The site on Rof, a transcriptional antiterminator from Pseudomonadota, posed a problem of mixed charge. Arginines and aspartates lay close together, flanked by polar loops and a few hydrophobic side chains, so an antibody had to accommodate both signs of charge on one surface. All structures and effects described here came from modelling, and none was checked by experiment.

Target sequence: MINHRNESDYQPISCASYDQYEIAIMHRSRMHLVWDDGNVIYDQVVTPLNLRTADGQEFLVLRLDTGETREVRLDHIRRVATL

Starting antibody Fv: VH: EVQLVQSGAEVKKPGASVKVSCKASGYTLVADVMYWVRQAPGQGLEWIGEILTNTGRTNFNEKFKSRATLTVDTSTSTAYLELSSLRSEDTAVYYCARDFPVDYWGQGTLVTVSS VL: DIQMTQSPSSLSASVGDRVTITCKASQNINKFLAWFQQKPGKAPKGLIYSASSLYSGVPSRFSGSGSGTDFTLTISSLQPEDFATYYCQQYRSIPRTFGQGTKVEIK

Structure prediction before any mutation:
């Protein structure tokens, strides 16, 4: 109820959206993901691996087609479509 | 098919505020980006800012950051731009638009600021 | 911010002409570039995204090319309905930015 100060700029996503990431992780469903890092926009096909919480923020752990693992803050995801 | 329908034209005095609505029909505002652009008479397009409809997270052109507020009401599928401390140079047509790769634009809302 | 510079600012052309408009970014934007068409009193209409991909319903006479900093919109055979102002937009970085526009007029 008063956590906005503790999380600074992080804004949690809905439970329904969170559940959709969990389903995609369970199935290793490739997805077209558009996200940003606060400045630069990325648009790639990725494989979701896990969800992680740290410091009051939630992250999607994913694999790029290059094999590199990346973490994306859930509130920076701009668009997602399962392939 | 998605449509973005904006509220009607507004006439304001300097120092007032204006709130422009943008109602999406044909889809829900889920995990998408709505952005706002303005165009002063005879001028080009100027990006104001954006809102991630899933979380309400916003990003702004620094020029507008202190005066602009973007919100979304997911229950009515309506996004809002509020611009405060209006000046005559804020006279423009204000557009809402959906993020790439889909091309949907509202019809525009003329805001006229005059004494 | 990434600045987008279009050339030319305006041009005059006849129906059937091949028209080329260029857009230069101040920084590498990969292929994160869109082209829009705008007619007087109307909202902009998307033509191309990702530098070269046509939006659905856009005639094939429109094509886009380029990556990095230099981009081109080409209209292979200009039609009467193509007389309009064209804008490029980068969406690689926040804030998004537009070129100043190119007005295509009937000769």
């Amino acid at each position: 109820m008063i956590n906005h100060r503790n999380e600074s700029d992080y804004q949690p996503i809905s439970c329904a959206s969170y559940d959709q990431y969990e389903i995609a992780i369970m199935h290793r469903s490739r997805m077209h993901l558009v996200w940003d890092d606060g400045n630069v926009i990325y648009d790639q096909v990725v494989t979701p691996l896990n969800l992680r919480t740290a410091d009051g923020q939630e992250f999607l752990v994913l694999r790029l087609d290059t094999g590199e693992t990346r973490e994306v803050r859930l509130d920076h995801i701009r668009r997602v479509a399962t392939l | 098919e998605v449509q973005l329908v904006q509220s009607g034209a507004e006439v304001k005095k300097p120092g007032a505020s204006v709130k422009v609505s943008c109602k999406a029909s044909g889809y829900t505002l889920v995990a998408d980006v709505m952005y706002w652009v303005r165009q002063a008479p005879g001028q080009g397009l100027e990006w104001i800012g954006e809102i991630l409809t899933n979380t309400g997270r916003t990003n702004f052109n620094e020029k507008f950051k202190s005066r602009a507020t973007l919100t979304v009401d997911t229950s009515t599928s309506t996004a809002y731009l509020e611009l405060s401390s209006l000046r005559s140079e804020d006279t423009a047509v204000y557009y809402c638009a959906r993020d790439f790769p889909v091309d949907y634009w509202g019809q525009g809302t003329l805001v006229t600021v005059s004494s | 911010d990434i600045q987008m510079t279009q050339s030319p600012s305006s041009l005059s052309a006849s129906v059937g002409d091949r028209v080329t408009i260029t857009c230069k970014a101040s920084q590498n934007i990969n292929k994160f570039l869109a082209w829009f068409q705008q007619k007087p009193g109307k909202a902009p209409k998307g033509l191309i995204y990702s530098a070269s991909s046509l939006y659905s319903g856009v005639p094939s006479r429109f094509s886009g090319s380029g990556s990095g900093t230099d981009f081109t919109l080409t209209i292979s055979s200009l039609q009467p309905e193509d007389f309009a102002t064209y804008y490029c937009q980068q969406y690689r970085s926040i804030p998004r930015t537009f070129g100043q526009g190119t007005k295509v007029e009937i000769k």

Residues are numbered sequentially along each chain, without an antibody numbering scheme. In the starting model, heavy-chain Glu50 and Asp99 formed salt bridges with Rof Arg78, while heavy-chain Val33 and Leu52 packed against it. The light chain lay along Rof residues 39 to 43. Each candidate was compared with the parent sequence, meaning the best design up to that point.

Heavy-chain L52N + F100L with light-chain I94T was predicted to destabilize the complex. Asn52 traded packing on Rof His76 and Arg78 for a hydrogen bond to the Ile77 backbone, Leu100 made no steady contact, and Thr94 lost the packing on Rof Asp36. The new bond apparently did not repay the lost packing.

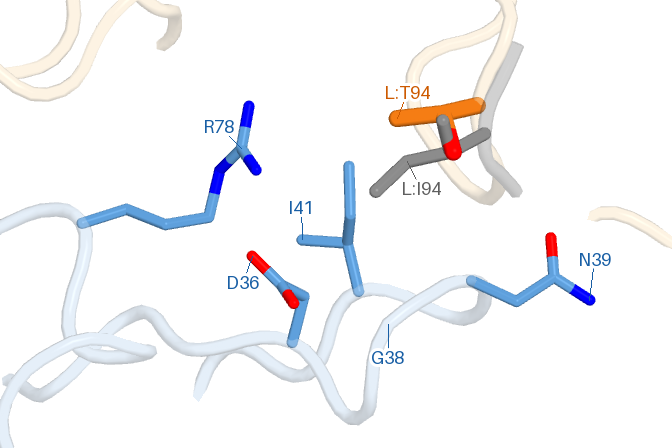
Light-chain I94T near Rof Asp36 and Asn39, with the old side chain gray, the new one orange and target residues blue. Here and below, any dashes link polar atoms that lie close in one sampled model; the text goes by what most predictions agree on, which may be fewer bonds.

For heavy-chain T55S + light-chain I94T, affinity was expected to fall. Ser55, a methyl group smaller, stayed against Rof Asp75 but touched Gln11 instead of Ile13. Thr94 again kept only its backbone hydrogen bond with Rof Asn39.

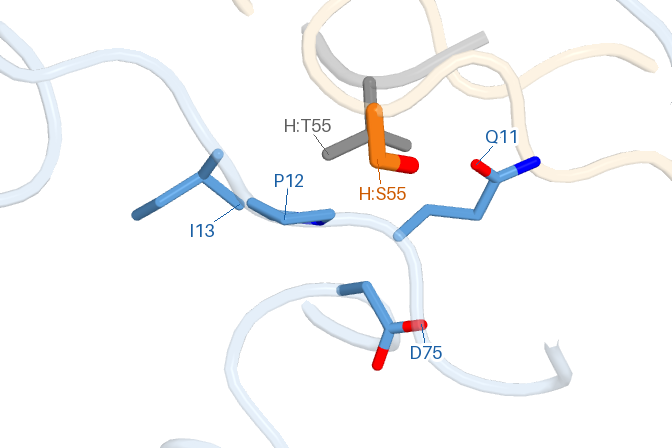
Heavy-chain T55S beside Rof Gln11, Ile13 and Asp75.

Heavy-chain A31G + light-chain R92D was predicted to destabilize the complex severely. The candidate could not be placed reliably, leaving its contacts unknown. Ala31 had only grazed the target, whereas Arg92 had packed on Rof Val40 and hydrogen-bonded to the Ile41 backbone, making the charge reversal the likelier cause.

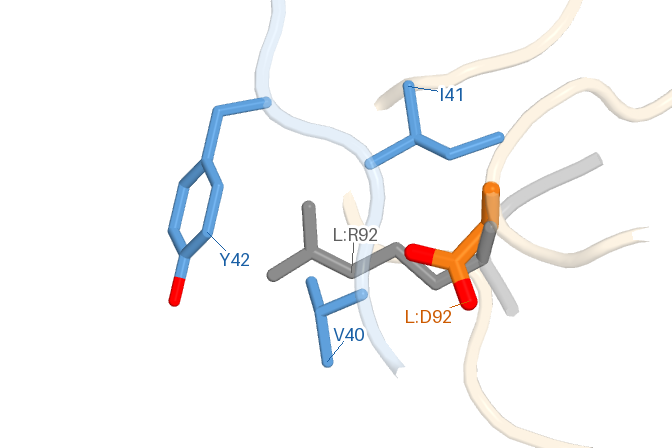
Light-chain R92D with Rof Val40, Ile41 and Tyr42.

Expected affinity was essentially unchanged by heavy-chain D32I + light-chain I94L. Ile32 gave up a salt bridge with Rof Arg79, suggesting that this pairing was dispensable. Leu94 lost the packing on Rof Asp36 but held the backbone bond with Asn39. The parent sequence was retained.

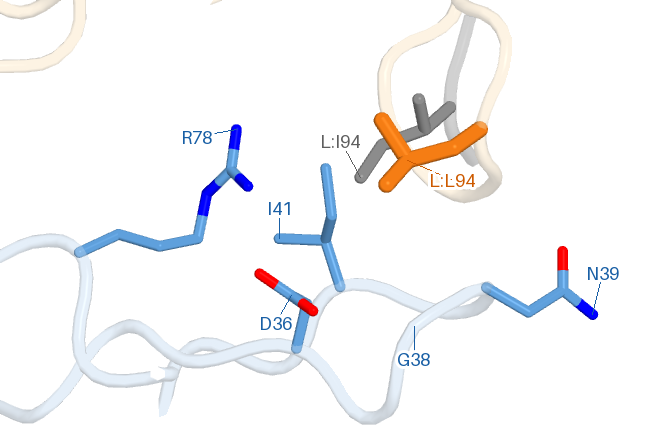
Light-chain I94L near Rof Asp36, Asn39 and Ile41.

Heavy-chain T55S with light-chain I94T + P95V was predicted to stabilize the complex, and became the parent sequence. Ser55 rested on Rof Asp75, while Thr94 now packed on Rof Asp36 and Asn39 and added a hydrogen bond to the Gly38 backbone. Only P95V separated this candidate from the unfavorable T55S + I94T pair. Since neither residue at position 95 made steady contact, removing the rigid proline may have let the loop seat Thr94 better.

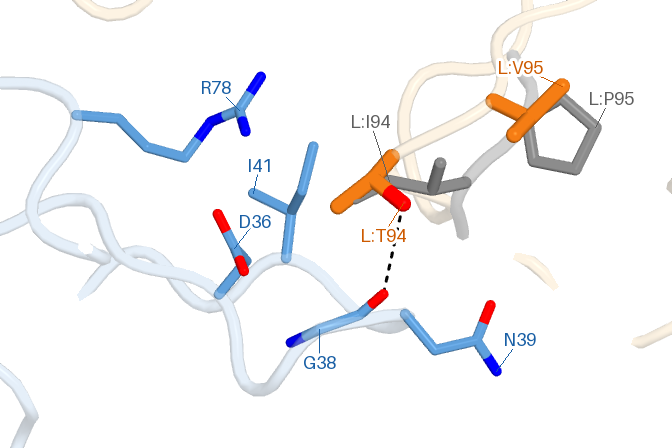
Light-chain I94T + P95V beside Rof Asp36, Gly38 and Asn39.

A large reduction in affinity was expected from heavy-chain A31K + V33D + L52N. Lys31, like alanine, hardly reached the target. Asp33 added a salt bridge with Rof Arg78, but Asn52 lost the leucine's packing on His76 and Arg78.

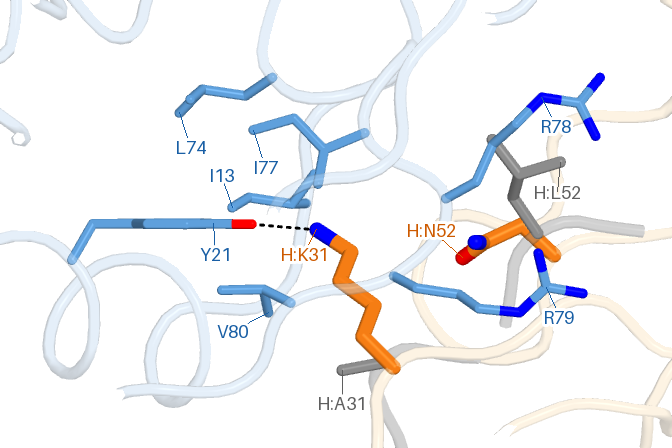
Heavy-chain L52N + A31K around Rof Ile77, Arg78 and Arg79.

Heavy-chain V33D + L52N was predicted to destabilize the complex greatly, so Lys31 was not needed for such a loss. Asp33 again paired with Rof Arg78, and Asn52 bonded to the Rof Ile77 backbone. Polar groups shed water at a cost, and these two may have served worse than hydrophobic cover for the arginine.

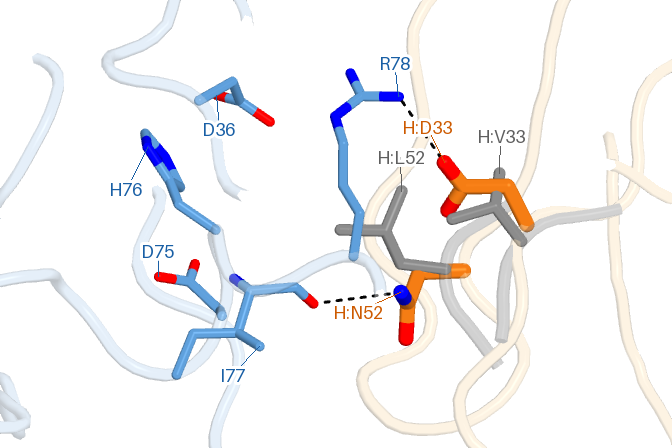
Heavy-chain L52N + V33D near Rof His76, Ile77 and Arg78.

With heavy-chain D99M + light-chain F32L, expected affinity dropped. Uncharged Met99 lost the salt bridge with Rof Arg78, and Leu32 lay on Rof Thr66 where phenylalanine had met Asp43. The antibody also bound in a different orientation, so neither local change could be blamed alone.

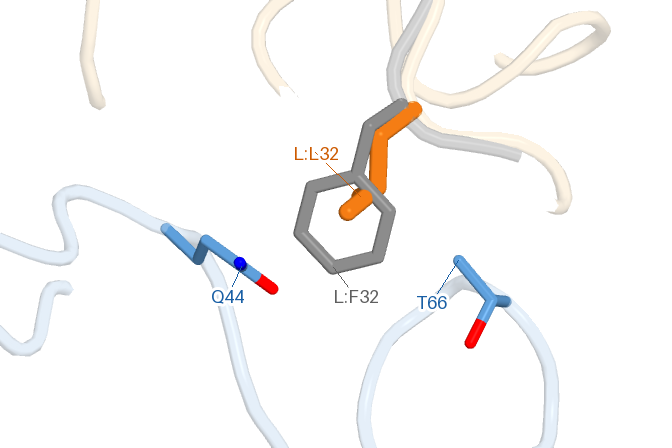
Light-chain F32L near Rof Gln44 and Thr66, with the old binder superimposed on the new pose.

Light-chain Y91T + T94P was expected to reduce affinity. Position 91 only brushed Rof Ile41 before and after. Pro94 packed on Rof Asp36, Gly38, Asn39 and Ile41, but lost the hydrogen bonds to Gly38 and Asn39. Proline has neither a hydroxyl nor a backbone NH to donate, which probably mattered here.

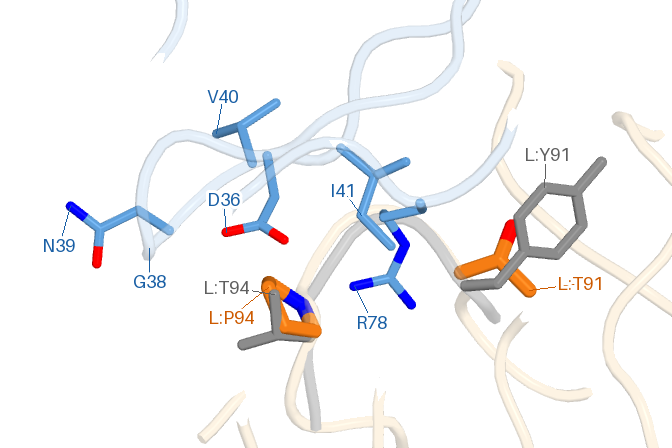
Light-chain T94P + Y91T facing Rof Asp36, Gly38, Asn39 and Ile41.

Strong destabilization was predicted for heavy-chain G56D + R57Q with light-chain Y91R. No dependable binding arrangement emerged. Arg57 had formed a salt bridge with Rof Asp36 and packed on Asp75 and His76, while the other two positions had scarcely touched the target. Removing a positive charge and adding a negative one beside these aspartates was a plausible cause.

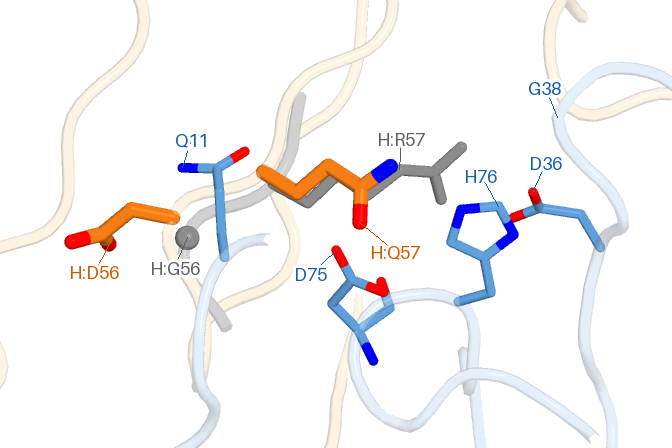
Heavy-chain R57Q + G56D near Rof Gln11, Asp36, Asp75 and His76, with the candidate superimposed on the parent's pose.

Heavy-chain N54L + F100L with light-chain R92S was predicted to destabilize the complex. Asn54 had packed on Rof Ile13 and hydrogen-bonded to Ser14 and Ser17, whereas nonpolar Leu54 merely grazed Ser17. Leu100 remained marginal at Rof Arg79. Ser92 kept the backbone pairing with Rof Ile41 but lost a second bond there and the Val40 packing.

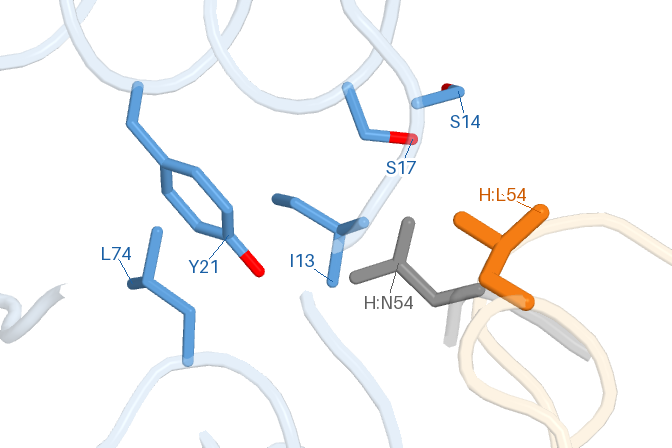
Heavy-chain N54L beside Rof Ile13, Ser14 and Ser17.

Heavy-chain N54D + F100L was expected to enhance affinity, and this candidate became the parent sequence. Asp54 kept the packing on Rof Ile13 and hydrogen-bonded to the Ser14 backbone and both serine side chains, 14 and 17. A carboxylate is a good acceptor for such a cluster of donors. Leu100 now packed on Rof Arg79, which phenylalanine had only brushed, so either mutation could have contributed.

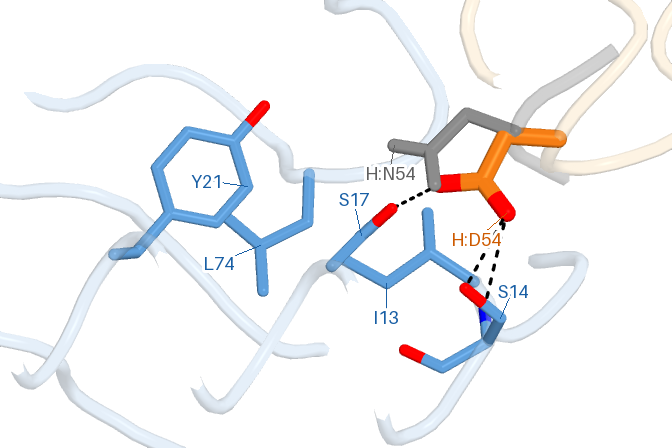
Heavy-chain N54D with Rof Ile13, Ser14 and Ser17.

Affinity was expected to decline with heavy-chain L52N + light-chain F32L. Asn52 once more exchanged packing on Rof His76 and Arg78 for a bond to the Ile77 backbone. The Phe32 ring had covered Rof Ile41, Tyr42 and Asp43, but the smaller leucine scarcely reached Ile41.

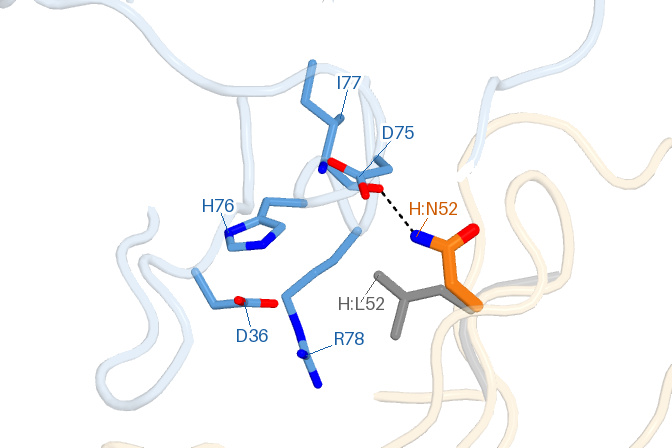
Heavy-chain L52N near Rof His76, Ile77 and Arg78.

Heavy-chain L100F with light-chain S53T + T94I left the predicted stability about the same, and was not carried forward. Phe100 packed on Rof Val34 and made a backbone hydrogen bond to Arg79, while position 53 stayed out of contact. Ile94 preserved threonine's contacts with Rof Asp36 and Asn39 and also touched Gly38. In this background, neither Leu100 nor the Thr94 hydroxyl appeared essential.

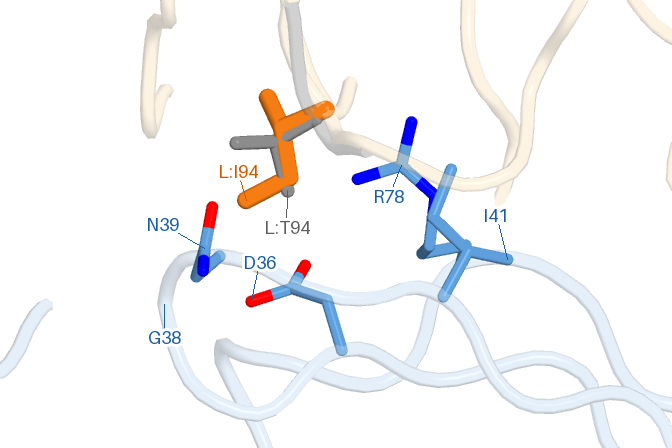
Light-chain T94I beside Rof Asp36, Gly38 and Asn39.

Heavy-chain V33A + L52N + D99E was expected to reduce affinity sharply. Ala33 and Asn52 both lost their packing on Rof Arg78. Glu99 formed a salt bridge with that arginine in place of a backbone bond to Rof Arg79, but charge pairing again seemed a poor substitute for hydrophobic contact.

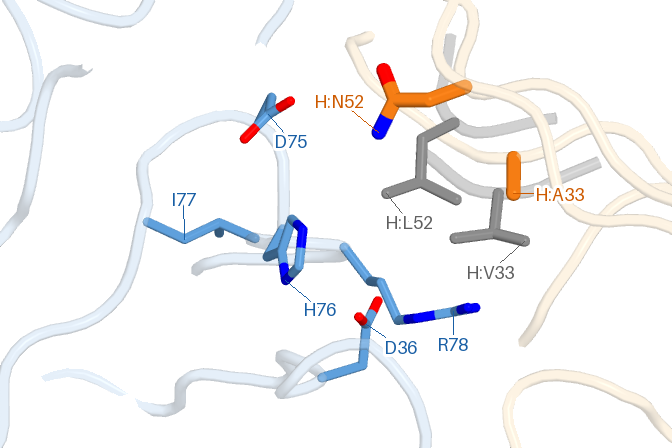
Heavy-chain L52N + V33A around Rof His76, Ile77 and Arg78.

A less stable complex was predicted for heavy-chain N59Y + L100I with light-chain T94R. Arg94 gained a salt bridge with Rof Asp36 and another hydrogen bond to Asn39. Tyr59 remained peripheral, however, and Ile100 lost the packing on Rof Arg79. The contacts did not clearly explain the net loss.

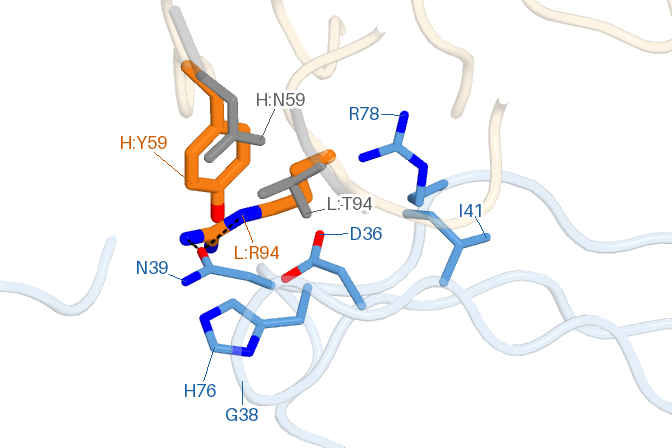
Light-chain T94R and heavy-chain N59Y near Rof Asp36, Asn39 and His76.

Heavy-chain S55T + light-chain T94V was expected to reduce affinity. Val94 kept its backbone bond with Rof Asn39 and packed more widely. Thr55 reached Rof Ile13 but lost serine's hydrogen bonds with Gln11 and Asp75, and nearby heavy-chain Leu52 slipped off Rof His76 and Arg78. The extra methyl may have shifted this loop.

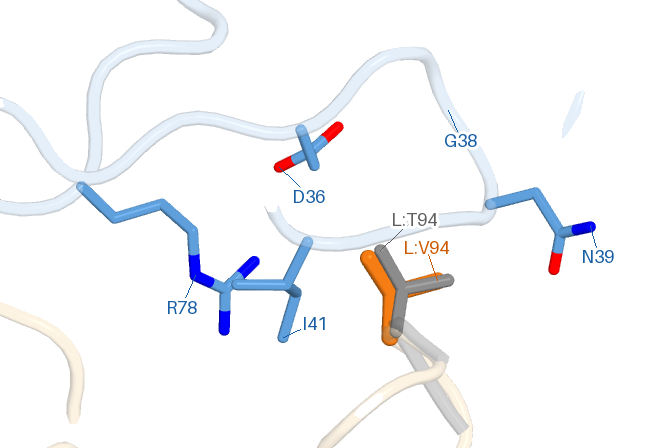
Light-chain T94V against Rof Asp36, Gly38, Asn39 and Ile41.

Heavy-chain E50L + L52G was predicted to destabilize the complex drastically. The model gave no trustworthy placement. The mutations removed both the Glu50 carboxylate that had paired with Rof Arg78 and the leucine that had covered it, probably stripping a central anchor.

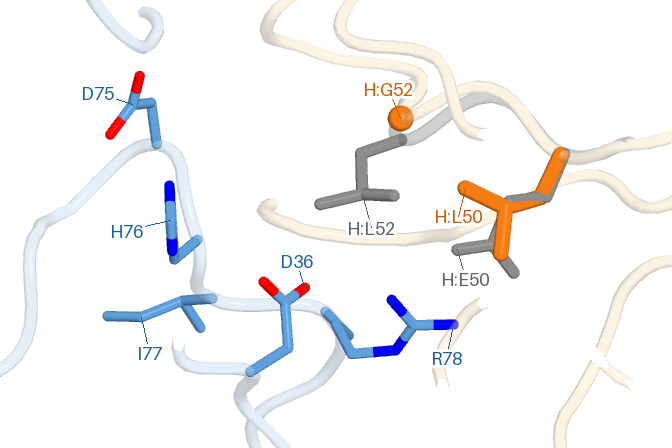
Heavy-chain L52G + E50L near Rof His76 and Arg78, with the candidate superimposed on the parent's pose.

The best design overall carried heavy-chain N54D + T55S + F100L and light-chain I94T + P95V. Its interface was modelled with confidence, and its expected affinity was far above that of the starting antibody.

Final sequence: VH: EVQLVQSGAEVKKPGASVKVSCKASGYTLVADVMYWVRQAPGQGLEWIGEILTDSGRTNFNEKFKSRATLTVDTSTSTAYLELSSLRSEDTAVYYCARDLPVDYWGQGTLVTVSS VL: DIQMTQSPSSLSASVGDRVTITCKASQNINKFLAWFQQKPGKAPKGLIYSASSLYSGVPSRFSGSGSGTDFTLTISSLQPEDFATYYCQQYRSTVRTFGQGTKVEIK

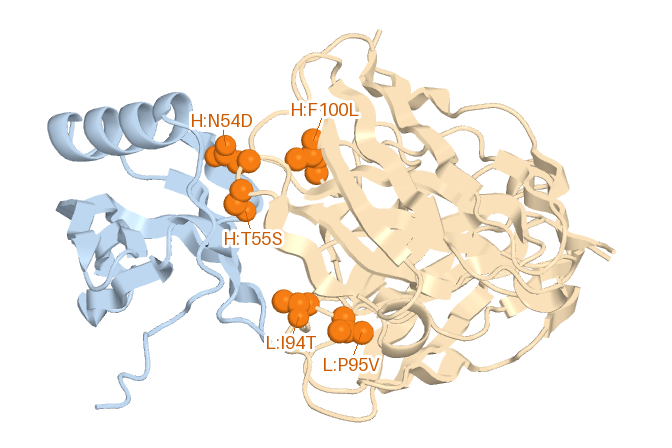
The final complex, with Rof pale blue, the antibody pale orange and side chains differing from the start as orange spheres.

Although most mutations were assessed only in combination, the predictions favored surrounding Rof Arg78 with an acid at heavy-chain position 50 and hydrophobic side chains at 33 and 52. They also favored heavy-chain Asp54 as an acceptor for Rof Ser14 and Ser17, a small Ser55 beside Rof Gln11 and Asp75, and a positive Arg57, which finally paired with Rof Asp9 and Asp75. Heavy-chain Asp99 and leucine or phenylalanine at 100 met Rof Arg79.

In the light chain, the preferred features were aromatic Phe32 over Rof residues 41 to 43, Arg92 along Rof Val40 and Ile41, and threonine or isoleucine at 94 bonding through its backbone to Rof Asn39, followed by Val95. The predictions argued against proline at light-chain 94, replacing either contacting arginine, and above all trading the hydrophobic packing around Rof Arg78 for additional polar bonds.